The target is a protein containing a DUF3892 domain, and the sequence shown may cover just that domain. The binder is a helical miniprotein of 66 residues.

Target sequence: MATYRIICTNQEPASQPPKHAHIVSVGVGTTTEHYNQRFTLSQVIIMMTNGDRFYTLGVKSGKTAWVEKYYCSYCRQYHIKSAADAVEDNNLDSLPYCKI

Starting binder: MAKRRKRMKKMARVFSRRFRRFLRRMRRNLLENGISEEEVEDIIEEIMQEEYEKYLRRRRRKKKSS

The site spans target strands bearing T3, R53, Y55, L57, G62, T64 and W66, along with loops at T30 to E33 and V59 to S61. The binder faces it with helix 2, helix 3 and the loop between them. All structures and outcomes here come from computation, not measurement. Each variant is built on the working design, the best so far, and compared with it.

## Variant 1

Is M26I predicted to bind better, worse or the same? Worse. The binder's M26, in helix 2, rests against target L57. Isoleucine is also hydrophobic, but shorter and branched near the backbone, so it may fit less easily. The modelled pose is too uncertain to tell, and methionine stays.

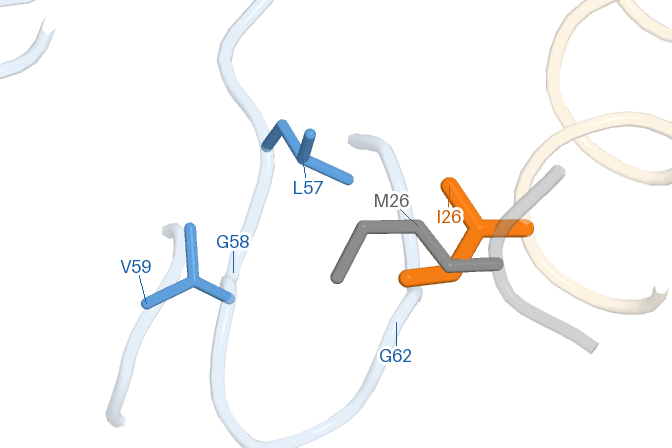
M26I near target L57, V59 and G62, with the old side chain gray, the new one orange and target residues blue. Throughout, dashed lines are the polar contacts of just the one model drawn; the text counts only contacts that most of the models share.

## Variant 2

Could M26Y cost the binder some of its predicted grip? Yes, the grip loosens. A rigid aromatic ring may be hard to accommodate where methionine meets target L57, though no reliable pose emerges to show this. The change is dropped.

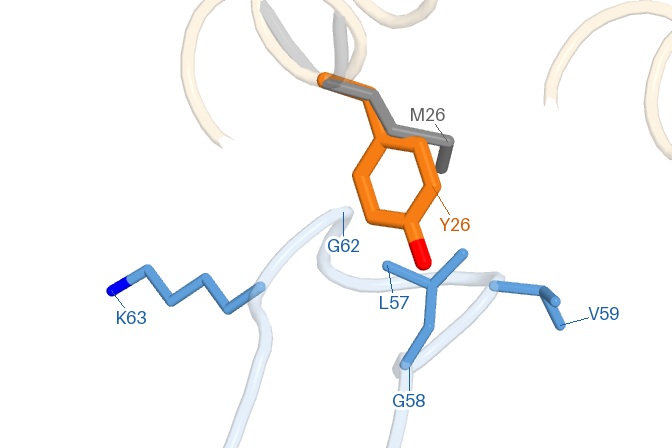
M26Y, laid onto the earlier design's pose, near target L57, V59 and G62.

## Variant 3

Which way does predicted affinity move with N33I? Sharply upward. At the end of helix 2, the binder's N33 hydrogen-bonds to target T64 and W66. Isoleucine gives up those bonds and nestles against Y55, T64 and W66, suggesting that this aromatic patch prefers a hydrophobic partner. Binder L30 also reaches target L57 and binder I35 reaches T3, while E39 loses its bond to Y55. This becomes the working design.

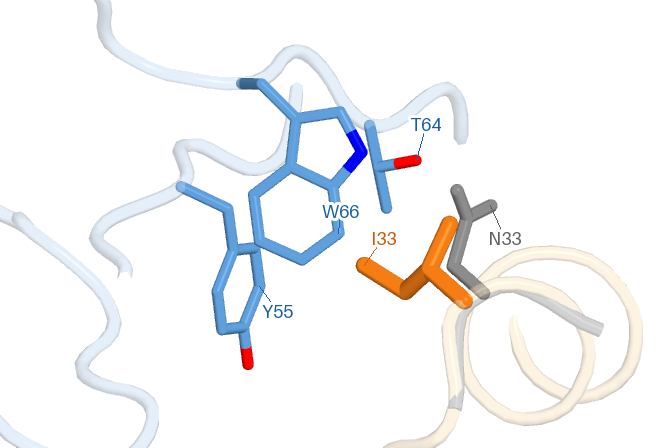
N33I beside target Y55, T64 and W66.

## Variant 4

Is F22R+I35A+I43E expected to bind better, worse or the same? Much worse. In the working design, F22 lies along target K60 to G62, I35 against T3 and Y55, and I43 against T30. Shrinking or charging these hydrophobic side chains plausibly strips away packing, but the pose is uncertain and no single change can be blamed. None is kept.

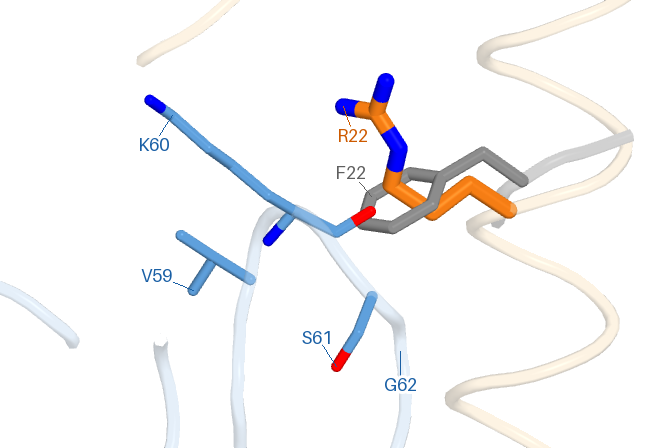
F22R near target V59, K60, S61 and G62.

## Variant 5

Could M26I loosen the predicted grip now that I33 is present? No, it stays about as before. Isoleucine keeps methionine's contacts with target L57 and G62 but misses V59. Binder L30 loses L57 and T64, while R25 gains a hydrogen bond to the target's S61 backbone. Perhaps I33 anchors the helix well enough to tolerate the swap. M26 remains.

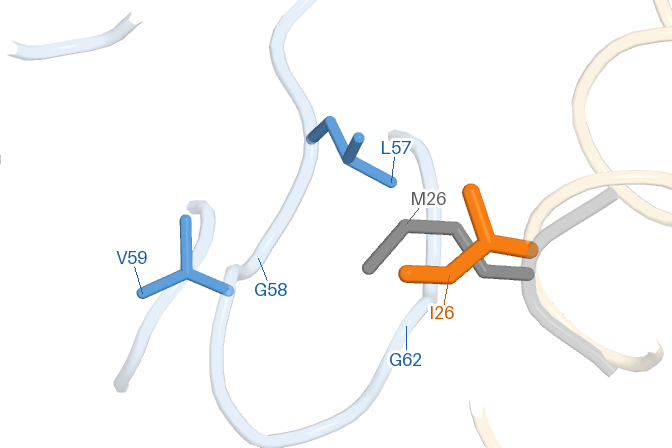
M26I beside target L57, G58, V59 and G62.

## Variant 6

Where does predicted affinity go with I35V? Essentially nowhere. The shorter valine in the binder's loop still touches target Y55 but no longer reaches T3, so the T3 contact seems dispensable. The working design keeps I35.

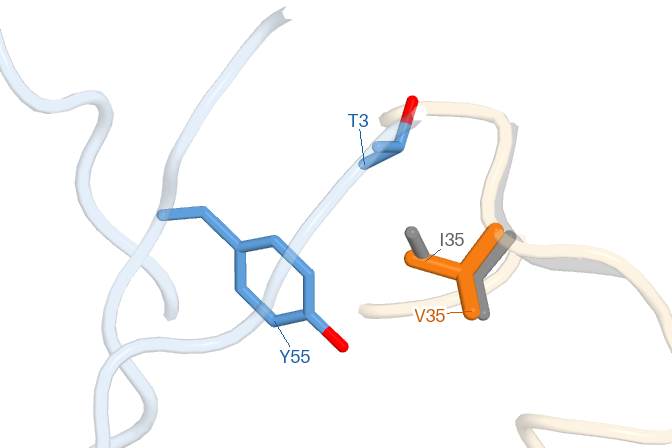
I35V beside target T3 and Y55.

## Variant 7

Does M26I+I47Y+E50I give better, worse or unchanged predicted binding? Worse. In helix 3, Y47 engages target L57, V59 and the G58 backbone, where I47 only grazed L57. However, I26 retains only G62, and I50 gives up glutamate's hydrogen bond to target T32. The losses may outweigh the gains, though the changes cannot be judged separately. All are dropped.

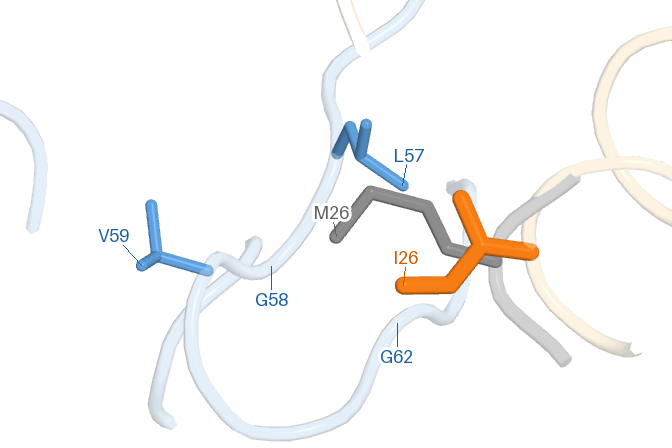
M26I shown with target L57, G58, V59 and G62.

## Variant 8

Could F22W+E50H weaken the predicted hold? Yes, greatly. Tryptophan may be too bulky for the target's K60 to G62 turn, and histidine may not reproduce the bond from binder E50 to target T32. Without a dependable pose, both ideas remain guesses. Neither change is kept.

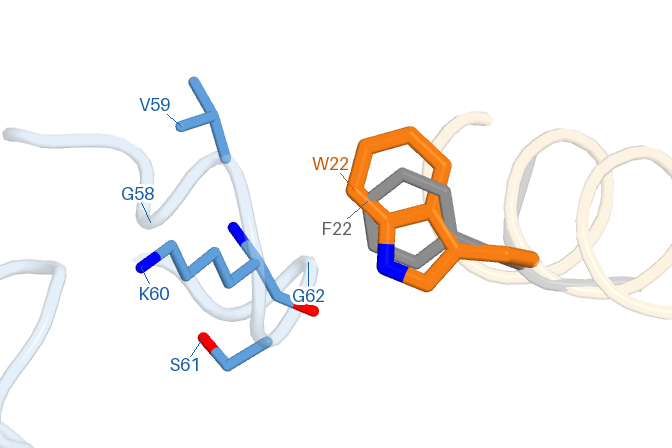
F22W, laid onto the earlier design's pose, near target V59, K60, S61 and G62.

## Variant 9

Which direction does predicted affinity take with E39D? It stays about level. Aspartate keeps the charge but is shorter, and this helix 3 position loses its contact with target T30. Binder E46 gains a bond to the target's T32 backbone. Position 39 appears to contribute little, and E39 stays.

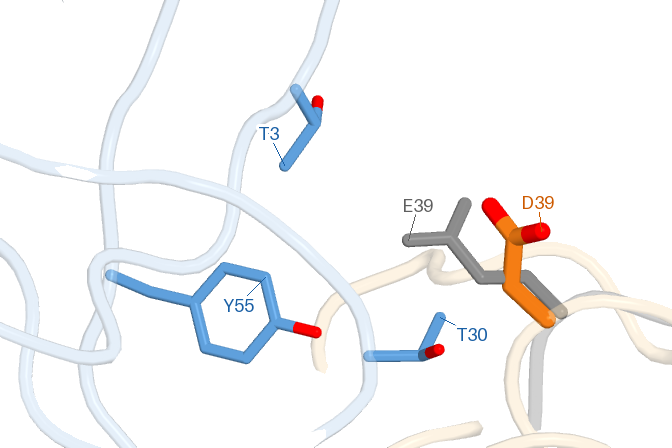
E39D near target T3, T30 and Y55.

## Variant 10

Is E39S+D42H+E50Q predicted to be better, worse or the same? About the same. Binder positions 39 and 42 lose their contacts with target T30, already faint for D42. Q50 only brushes T32 and E33, removing both a hydrogen bond and a like-charge pairing with target E33, effects that may cancel. The working design stands.

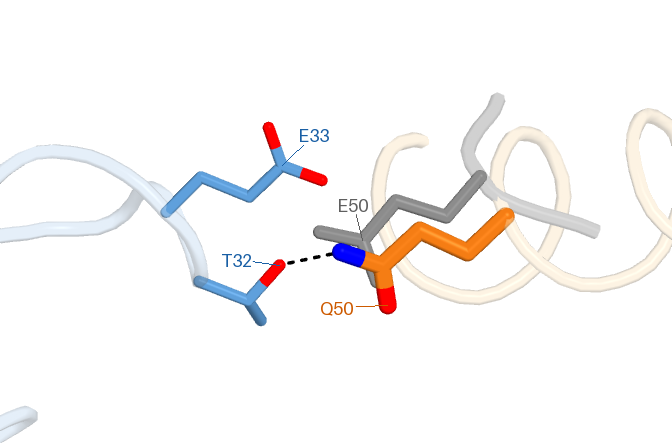
E50Q near target T32 and E33.

## Variant 11

Could F22Y cost the binder some modelled grip? Yes, it loosens. Tyrosine touches target V59 and hydrogen-bonds to its backbone, but abandons phenylalanine's contacts with K60, S61 and G62. The added hydroxyl may draw the ring out of a better position, and even a new bond from binder R25 to the S61 backbone does not compensate. The change is set aside.

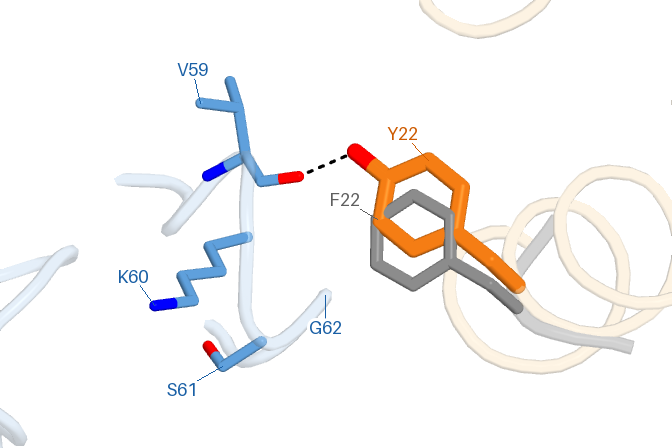
F22Y beside target V59, K60, S61 and G62.

## Variant 12

Which way does F22Y+E50F move the expected affinity? Steeply downward. Tyrosine was already unfavorable alone, and phenylalanine at binder position 50 cannot hydrogen-bond to target T32, which may add to the cost. The model finds no trustworthy pose, and both changes are discarded.

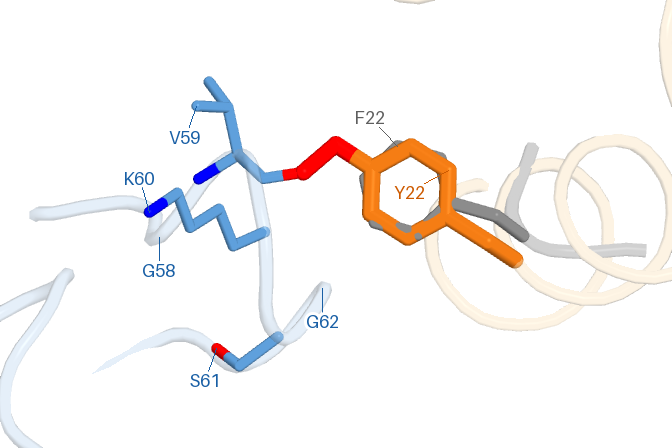
F22Y near target G58, V59, K60, S61 and G62.

## Variant 13

Is I47Q better, worse or the same for predicted binding? Better. Where isoleucine only skimmed target L57, glutamine reaches V59. Binder E46 gains a bond to the target's T32 backbone as E50 loses its bond to T32. A flexible polar side chain may suit this edge of the interface, though the contacts do not fully explain the gain. Q47 joins the working design.

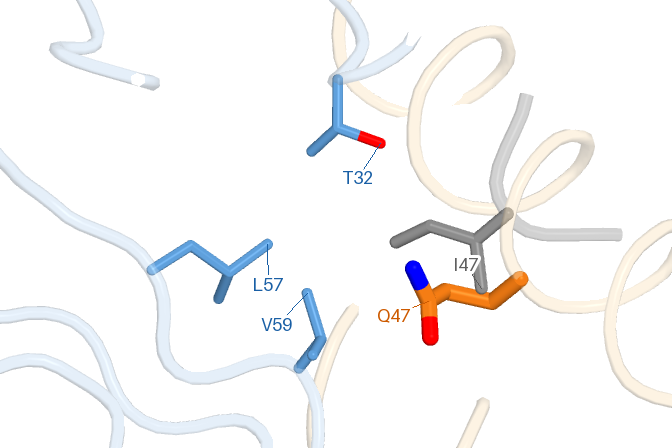
I47Q near target T32, L57 and V59.

## Variant 14

Could M26V+I33L+I35V erode the predicted grip? Yes, severely. L33 still meets target Y55, T64 and W66 and adds a backbone hydrogen bond to R53. But V26 loses V59 and V35 loses T3, while binder L30 parts from L57 and T64, and Q47 from V59. Reshaping several hydrophobic side chains together may unsettle the packing, even though I35V alone was tolerated earlier. None is retained.

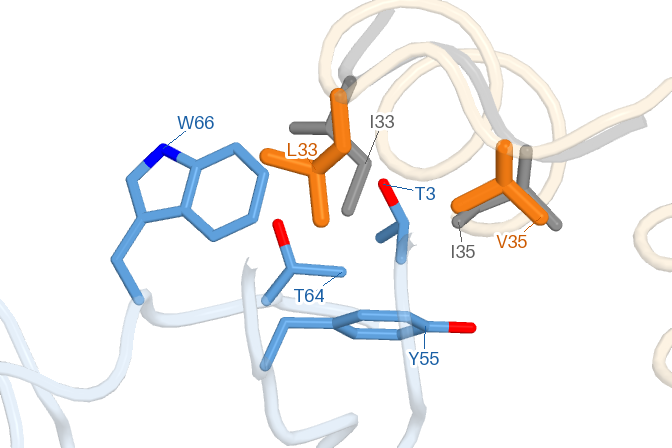
I33L and I35V beside target T3, Y55, T64 and W66.

## Variant 15

Where does K9R+F22I take the predicted affinity? Upward. Binder position 9, in helix 1, has no stable target contact before or after. I22 touches only K60, while binder R25 now meets G62 and hydrogen-bonds to the S61 backbone. A smaller side chain at 22 may let helix 2 settle against the turn, although Q47 loses V59 and neither change is tested alone. Both are carried forward.

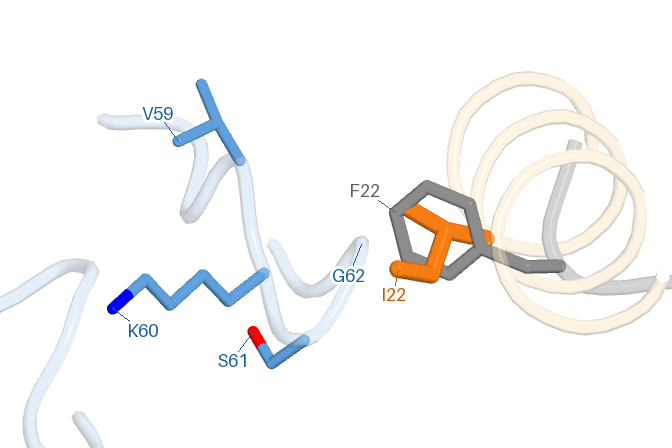
F22I beside target V59, K60, S61 and G62.

## Variant 16

Is E32K+E46A+E53I expected to bind better, worse or the same? Better. Binder positions 32 and 53 make no lasting target contact in either form. A46 still touches target T31 but loses glutamate's bond to its backbone. Meanwhile, Q47 regains V59 and E50 bonds to the target's T32 backbone. Alanine may let helix 3 sit closer, or shedding negative charge may help near target E33, but the credit cannot be divided. All three changes are kept.

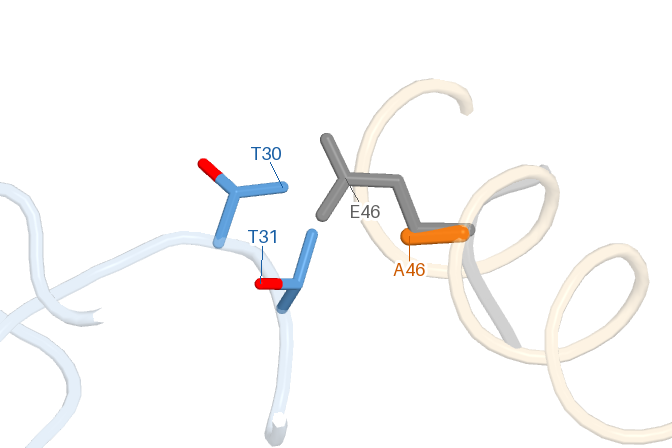
E46A beside target T30 and T31.

## The resulting design

The best design overall carries K9R+F22I+E32K+N33I+E46A+I47Q+E53I. It is predicted to bind far better than the start, with a confidently modelled interface.

Final binder: MAKRRKRMRKMARVFSRRFRRILRRMRRNLLKIGISEEEVEDIIEAQMQEEYIKYLRRRRRKKKSS

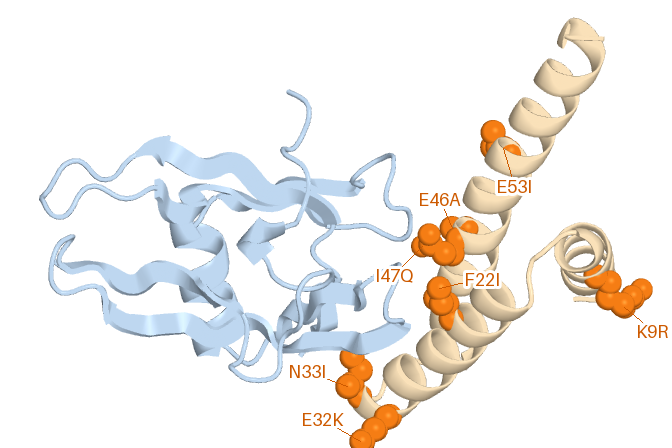
The final complex, with the target pale blue, the binder pale orange and side chains that differ from the start as orange spheres.

## What this target wants

The predictions favor hydrophobic side chains along the target's strands. The clearest gain comes from isoleucine at binder position 33, against Y55, T64 and W66, flanked by L30 and by isoleucine or valine at 35. At 26, flexible methionine spans target L57, V59 and G62, and no replacement tried improves on it.

At the target's K60 to G62 turn, the best model has a compact isoleucine at binder position 22, with R25 and N29 bonding to the target backbone. Along helix 3, it places I43 against T30, a small alanine at 46 against T31, glutamine at 47 against V59, and E50 bonded to T32 despite nearby target E33. Binder positions 39 and 42 appear forgiving.

The predictions argue against tyrosine at 22 or 26, and against trimming several hydrophobic contacts at once. Arginine or tryptophan at 22 and hydrophobic residues at 50 are also suspect, though they were tried only alongside other changes. An extra hydrogen bond is no guarantee of better predicted binding if packing is lost to make it.